The starting design is an antibody Fv that sits across a helical face of its target, a probable 3-hydroxyisobutyrate dehydrogenase from Actinomycetes.

Target sequence: MTGTGKSASDVVIVGAARTPFGKLLGAMGASITHCGPAGTGQAVKACNNMILAVHQIVLSEALVLGERLGLDPQAFFDVVSNATGNSWALSVNAPIPGLVKGSPANRDFEPGFAATLMLEDLGLAMEAAEQTDTDTVLGRIAANQYAKFVEGGNGGKGFSAIIDQVRHS

Starting design: VH: EVQLVESGGGLVQPGGSLRLSCAASGFTVSSYRMHWVRQAPGKGLEWVASIRLRVGTTYYADSVKGRFTISADTSKNTAYLQMNSLRAEDTAVYYCARDLYGFLDGFMAYWGQGTLVTVSS VL: DIQMTQSPSSLSASVGDRVTITCRASQSVVDFLAWYQQKPGKAPKLLIYSADSLQSGVPSRFSGSRSGTDFTLTISSLQPEDFATYYCQQSFYLPLTFGQGTKVEIK

Predicted starting complex, target first:
Amino acid sequence: MTGTGKSASDVVIVGAARTPFGKLLGAMGASITHCGPAGTGQAVKACNNMILAVHQIVLSEALVLGERLGLDPQAFFDVVSNATGNSWALSVNAPIPGLVKGSPANRDFEPGFAATLMLEDLGLAMEAAEQTDTDTVLGRIAANQYAKFVEGGNGGKGFSAIIDQVRHS
Amino acid sequence: EVQLVESGGGLVQPGGSLRLSCAASGFTVSSYRMHWVRQAPGKGLEWVASIRLRVGTTYYADSVKGRFTISADTSKNTAYLQMNSLRAEDTAVYYCARDLYGFLDGFMAYWGQGTLVTVSS
Amino acid sequence: DIQMTQSPSSLSASVGDRVTITCRASQSVVDFLAWYQQKPGKAPKLLIYSADSLQSGVPSRFSGSRSGTDFTLTISSLQPEDFATYYCQQSFYLPLTFGQGTKVEIK
């Protein structure tokens, strides 16, 4: 009985069935795009989290590269967070302890946003990409990397913990 | 337990047709990418076709494009390979396989036992 | 199409030996590479996915590695049950392509 009475902009109920939705929210979002704004929100989330996954991985690679070149992580942060290489992944969620006060790295990667949830969102993005014939090369690579990370038993860690996989690869 | 069981192989003359079936259990065929892979006697593995039913995409090797059709039936939880205009070089054991993850392509974690197709006069 | 070149085509080794099989892709496939084991009369079995990730239920003596377009399957201590043909396969591009295989014979 609950859930009836949603605004007309959310649902148009006519004799036709709504499009089928898979388990993946991205597929439901693509179907909802034909039905109105609710599908747009899920599509934006899938796209955003694909971008975030790639940012977190490439940042982790750059930090590890910097370490192997002898750069101090704090010096890296001070320069790059004020340059074109900056991102939310660095300025808010840096995966090295001590760089950002509130980041999960300071708490052994206790999650706000778990790696298994990032993998789920990447799966939604990959299905939407196939449905739209969009070649998301970096998205596919990110999905594969998070799948390896989660399969390795790290799904319960914050998604920025991916740096540990990068460091030990 | 994931299981795949192929059937429908046999002896057929050149130009003939066969339909292979891959009955799946332990998962829903629409949720994963399914493949057909073949192996000619004494030879290596050759990818033939793939389907992701939920997305509606199919892909074919050039050697079979236009002659073979991959499909699936969710009500029977079965994938199919319709093979038309068969040639002697299509003689092989045909395997069906499923990907490891529903959204990653081509890491074929589960295989059936195979079914032999012989194309001979 | 991506050509996968395996070497050697065959090898013989004793129980306990370290065995190395290589596979070279004609261009980058990133880490979208799998290794399969196939015994006579049987279906292939996935050993390694994503270049270096061990499939569930596969013994830890199997490992994979990547250096650029070169991929290596290593069996650290060969066992009698490892007599088989091994295939690499890339999945970054369509068509999916396999190496020609490496037959491992146990002395």

Numbering is sequential along each chain. Binder residues are marked VH or VL, and unmarked residues belong to the target.

At one end of the site, VH R33 and VH R52 form salt bridges with E130, and VH R54 with E127. In the middle, VH F103 rests on L119 and G123, while VL F32 lies against R140, I141 and N144. At the other end, VL D31 and VL D52 pair with K148.

All structures and binding effects here are computed estimates that await experimental testing. Each mutant is compared with the reference, the best design so far.

What does VL D31->S/F32->Y do in CDR-L1?

Result: The mutant underperforms severely in silico. It cannot be placed reliably, so its contacts are unknown. Serine removes the charge that pairs with K148, and tyrosine adds a hydroxyl to a packed ring. Either could be costly.

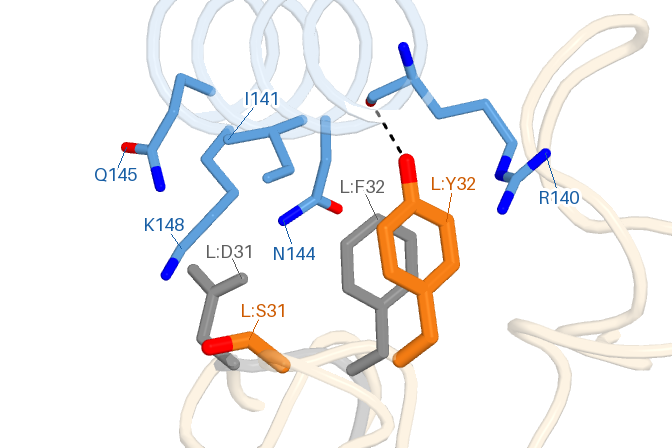
VL D31->S/F32->Y near R140, I141, N144 and K148, with old side chains gray, new ones orange and target residues blue. Dashes in these pictures mark polar contacts in a single prediction; the discussion ignores those that don't recur across predictions.

How does VH F103->W/VL F32->W, in CDR-H3 and CDR-L1, fare?

Result: It is expected to reduce affinity sharply, and no dependable binding mode emerges. Both phenylalanines lie against target helices, where at least one of the bulkier indoles may not fit.

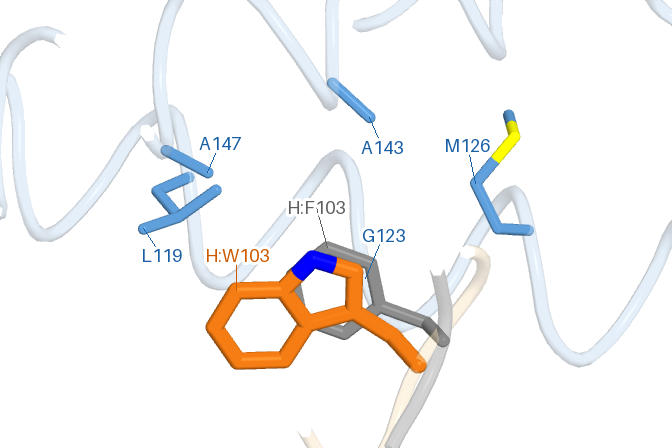
VH F103->W beside L119, G123 and A143.

What follows from VH Y59->W/F103->Y?

Result: Predicted affinity falls steeply, and the modelled placement is uncertain. In the reference, VH Y59 of CDR-H2 only grazes E130. A hydroxyl may be unwelcome on the nonpolar patch at L119 and G123, though the tryptophan could also be responsible.

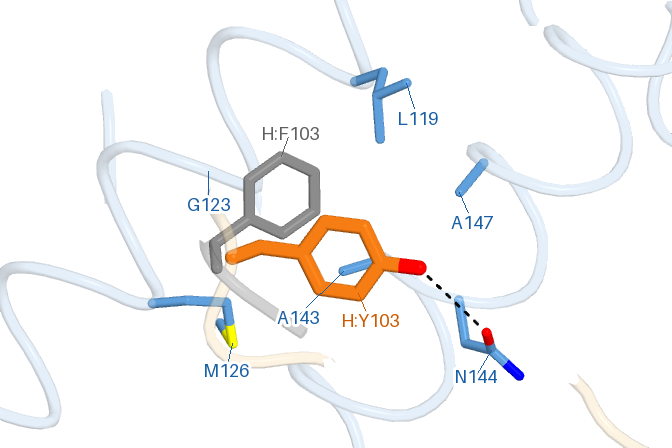
VH F103->Y beside L119, G123 and A143.

What is the effect of VH F103->A/L104->P in CDR-H3?

Result: In silico, this pair underperforms badly, with no trustworthy structure. The original side chains cover L119, G123, A143 and N144. Alanine probably leaves some of that surface bare, and proline may distort the loop.

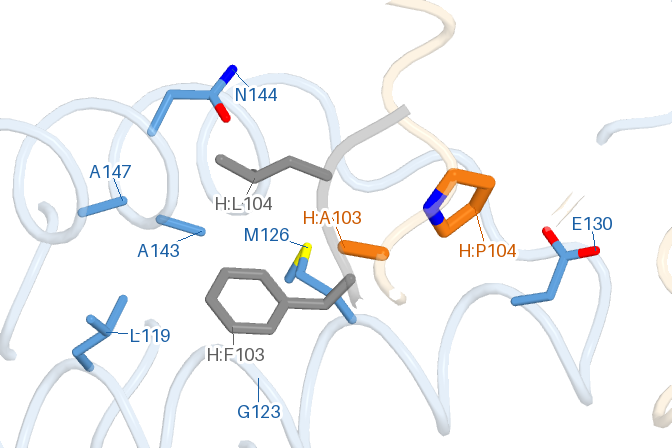
VH F103->A/L104->P near L119, G123, A143 and N144.

How does VH V55->K/VL S53->Y compare?

Result: A large reduction in affinity is expected. In the reference, VH V55 of CDR-H2 nestles against E127, E130 and Q131, and VL S53 of CDR-L2 skims K148. Lysine would complement the glutamates in charge, but both replacements add bulk. Without a reliable model of the mutant, crowding remains a guess.

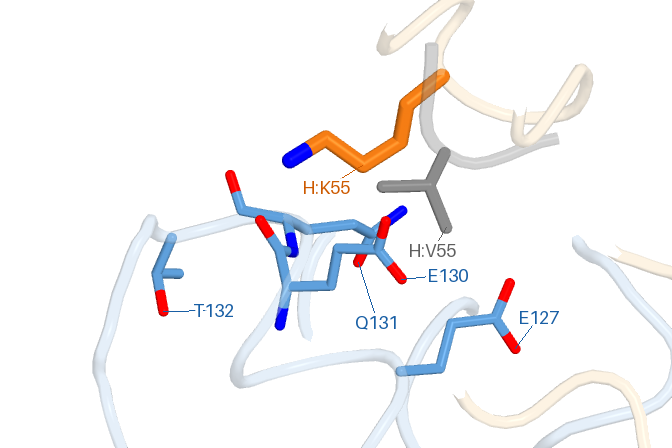
VH V55->K laid onto the reference pose, near E127, E130 and Q131.

What happens with VH L100->K/Y101->F in CDR-H3?

Result: The mutant outperforms the reference by a wide margin in silico and replaces it. VH L100 has no steady partner, whereas the lysine lies against E151 and forms a salt bridge with it. VH F101 gives up tyrosine's hydrogen bond to E151 but packs against both E151 and A147.

Elsewhere, an unfavorable approach of VH D105 to E130 disappears, as do the VL D31 bridge to K148 and VH L104 packing against N144. The new charge pair plausibly helps, but the two substitutions cannot be credited separately.

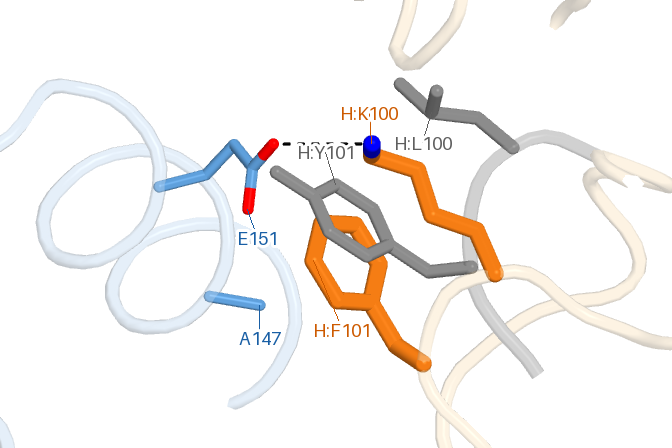
VH L100->K/Y101->F beside A147 and E151.

What does VH G102->S do in the same loop?

Result: Predicted affinity is essentially unchanged, and the reference stands. Glycine makes no lasting contact, and serine only brushes E127. VH R52 gains a salt bridge to E130 without evident benefit.

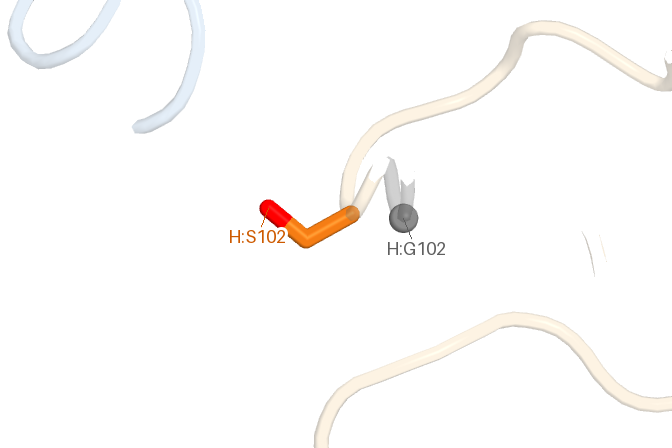
VH G102->S, with no target residue close enough to draw.

How does VH D105->I/VL F92->W fare?

Result: It is expected to enhance affinity and becomes the reference. In CDR-L3, VL W92 keeps the backbone hydrogen bond to R140 and spreads its larger ring over V137, R140 and I141. VH L104 regains N144, VL D31 bridges to K148 again, and VL S50 packs against that lysine.

Neither residue at VH 105, in CDR-H3, holds a steady contact. Tryptophan packing is the visible explanation, though removing a negative charge may also contribute.

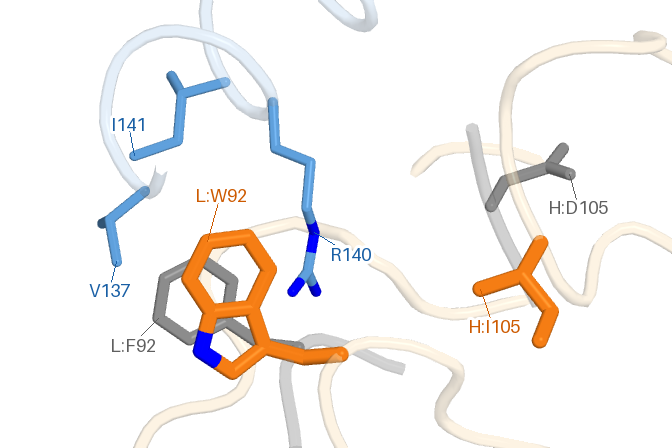
VH D105->I/VL F92->W with V137, R140 and I141.

What follows from VL Y49->Q/W92->Q?

Result: This mutant underperforms heavily in silico. VL Q92 hydrogen-bonds to R140 but loses the indole's packing. At framework position VL 49, glutamine scarcely reaches E151, on which tyrosine rests. The binder shifts and VH F103 leaves A147, suggesting that one or both rings help seat it.

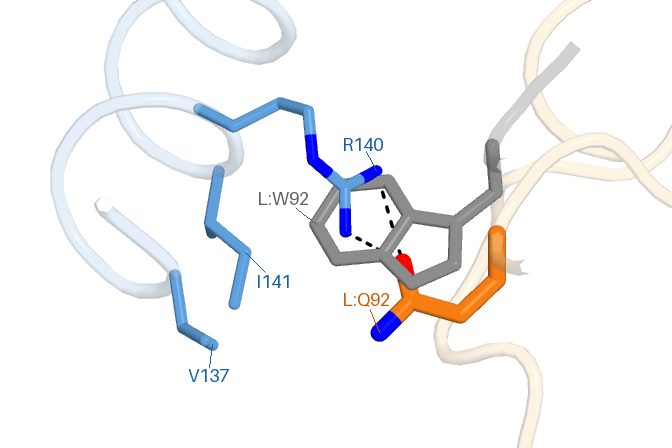
VL W92->Q beside V137, R140 and I141.

What is the effect of VH Y59->T/VL S53->T?

Result: Reduced affinity is expected. In the current reference, VH Y59 hydrogen-bonds to E130, and threonine appears too short to do so. VL T53 only skims K148, as serine does, while VL D31 loses a hydrogen bond to Q145. The missing bonds are a likely cause.

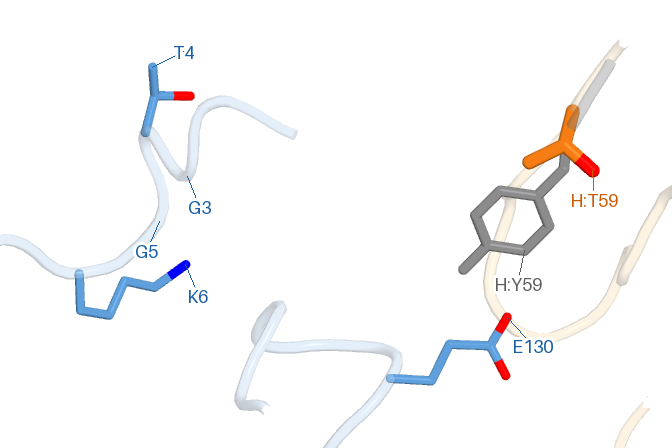
VH Y59->T near E130 and K6.

What happens with VH T58->L in CDR-H2?

Result: It performs on a par with the reference in silico and is not kept. Neither side chain engages the target steadily, which probably explains the indifference.

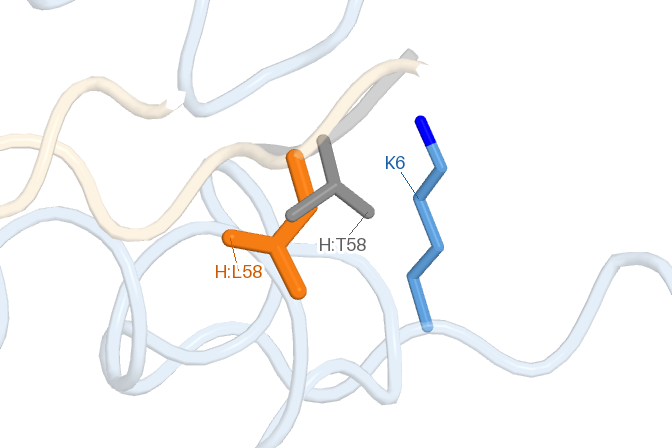
VH T58->L near K6.

How does VH Y59->H/VL F32->Q compare?

Result: The pair underperforms in silico. VH H59 loses the hydrogen bond to E130. VL Q32 hydrogen-bonds to N144 but no longer covers R140 and I141. VL D31 also lets go of N144 and K148, and VH L104 of A143. The new polar contact seems a poor exchange for these losses.

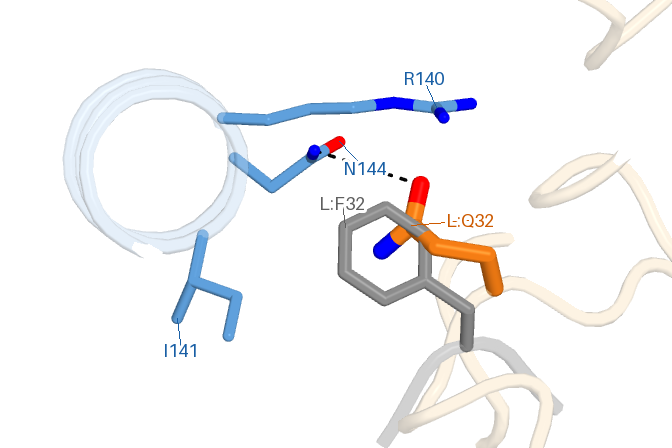
VL F32->Q beside R140, I141 and N144.

What does VH K100->F/VL F32->Y do?

Result: It is expected to reduce affinity greatly. VH F100 still touches E151 but cannot form a salt bridge. VL Y32 stays on N144 and hydrogen-bonds to the R140 backbone, giving up packing against R140 and I141. VH F103 loses A147, and VL D31 its bond to Q145. Both mutants containing VL Y32 fare very poorly, although neither isolates it.

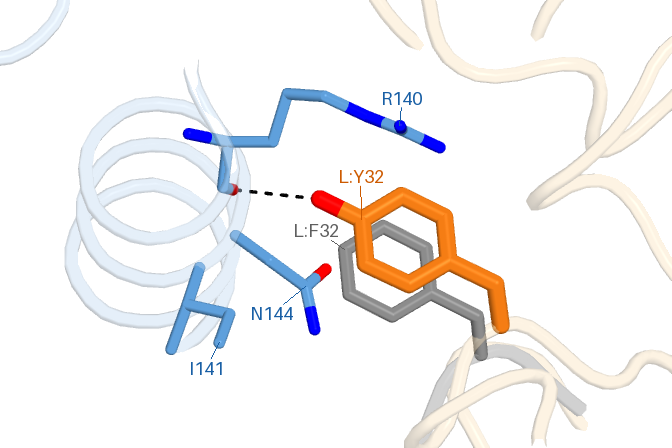
VL F32->Y beside R140, I141 and N144.

What follows from VH R52->L/V55->S in CDR-H2?

Result: In silico, the mutant underperforms. Leucine cannot keep the salt bridge that VH R52 now makes with E127. VH S55 retains Q131 but loses E127 and E130, and the VH T57 hydrogen bond to E130 breaks. The loop appears to sit more loosely on the acidic patch.

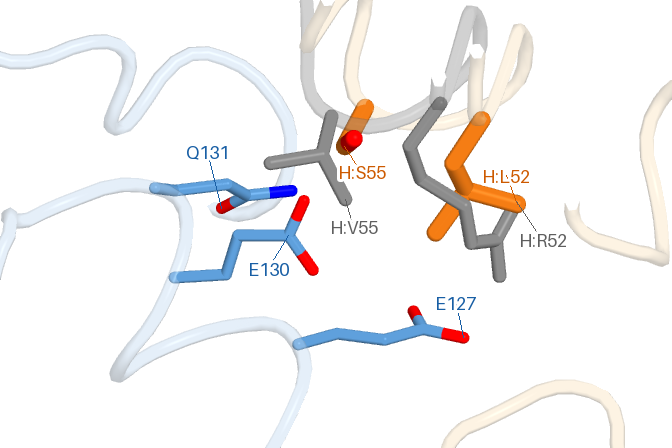
VH R52->L/V55->S near E127, E130 and Q131.

How does VH F103->V fare on its own?

Result: Affinity is predicted to drop. Valine still meets L119 and G123 but falls short of A147. Being hydrophobic is apparently not enough here without the reach of the phenyl ring.

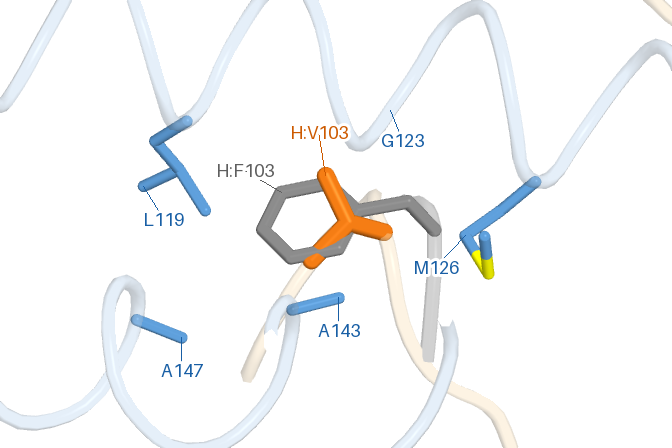
VH F103->V beside L119, G123 and A147.

What is the effect of VH R52->H/VL L94->S?

Result: Little change in affinity is expected, so the reference stays. Histidine trades the E127 salt bridge for a glancing contact, and VL 94 in CDR-L3 has no steady partner either way. That bridge thus seems dispensable, hinting that the earlier VH R52->L/V55->S loss owes something to the missing valine.

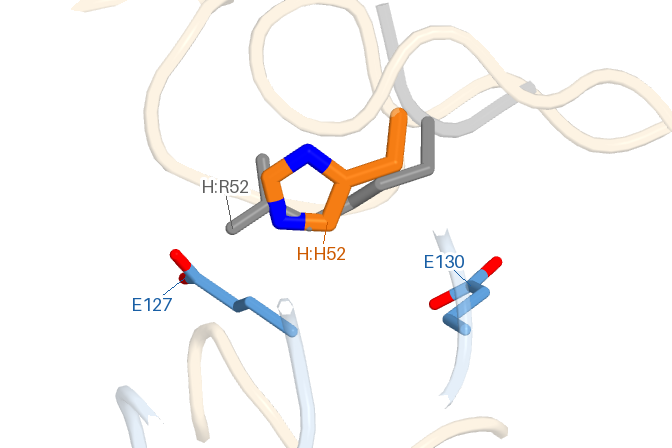
VH R52->H near E127 and E130.

What happens with the framework substitution VL Y49->W?

Result: It outperforms the reference in silico and is carried forward. Tyrosine rests only on E151, whereas tryptophan spans A147, K148 and E151, probably using the nonpolar stems of the charged side chains. VL S50 gains a backbone hydrogen bond to K148, while VL D31 loses its bond to Q145.

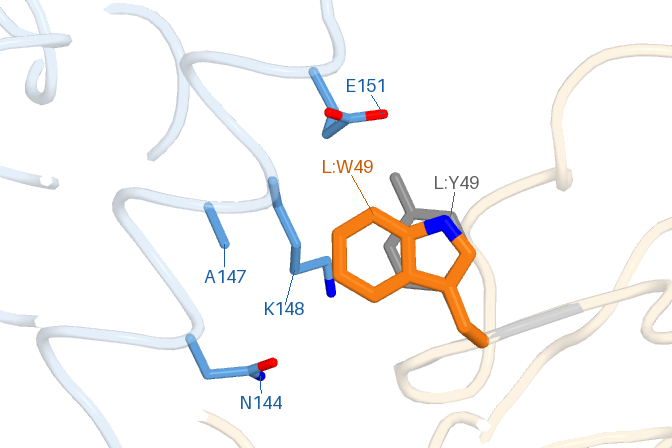
VL Y49->W near A147, K148 and E151, with the old binder laid onto the new pose.

The best design overall combines VH L100->K/Y101->F/D105->I with VL Y49->W/F92->W. It far outperforms the starting design in silico, and its interface is predicted with confidence.

Final design: VH: EVQLVESGGGLVQPGGSLRLSCAASGFTVSSYRMHWVRQAPGKGLEWVASIRLRVGTTYYADSVKGRFTISADTSKNTAYLQMNSLRAEDTAVYYCARDKFGFLIGFMAYWGQGTLVTVSS VL: DIQMTQSPSSLSASVGDRVTITCRASQSVVDFLAWYQQKPGKAPKLLIWSADSLQSGVPSRFSGSRSGTDFTLTISSLQPEDFATYYCQQSWYLPLTFGQGTKVEIK

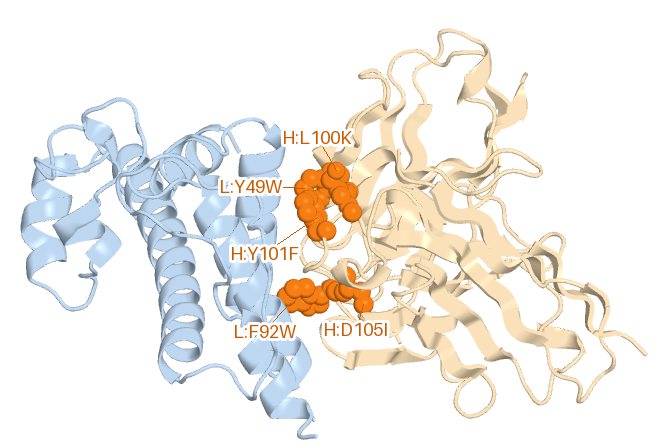
The final complex, with the target pale blue, the binder pale orange and side chains that differ from the start as orange spheres.

Against this target, the predictions favor aromatic rings laid along the helices, flanked by complementary charges. Tryptophan suits VL 49, over A147, K148 and E151, and apparently VL 92, over V137, R140 and I141. Phenylalanine remains the preferred choice at VH 103, on L119 and G123, and at VL 32, on R140 and N144.

Around these rings, the favored design sets VH K100 and VH F101 against E151, and VL D31 and VL D52 against K148. It meets E127 and E130 with arginines, a compact VH V55, and hydrogen bonds from VH T57 and VH Y59, although VH 52 tolerates histidine.

The predictions argue against shrinking VH F103. With less certainty, since the evidence comes from paired substitutions, they also discourage enlarging or hydroxylating VH F103 or VL F32, replacing interface rings with smaller polar side chains, and removing the positive charge that faces E151.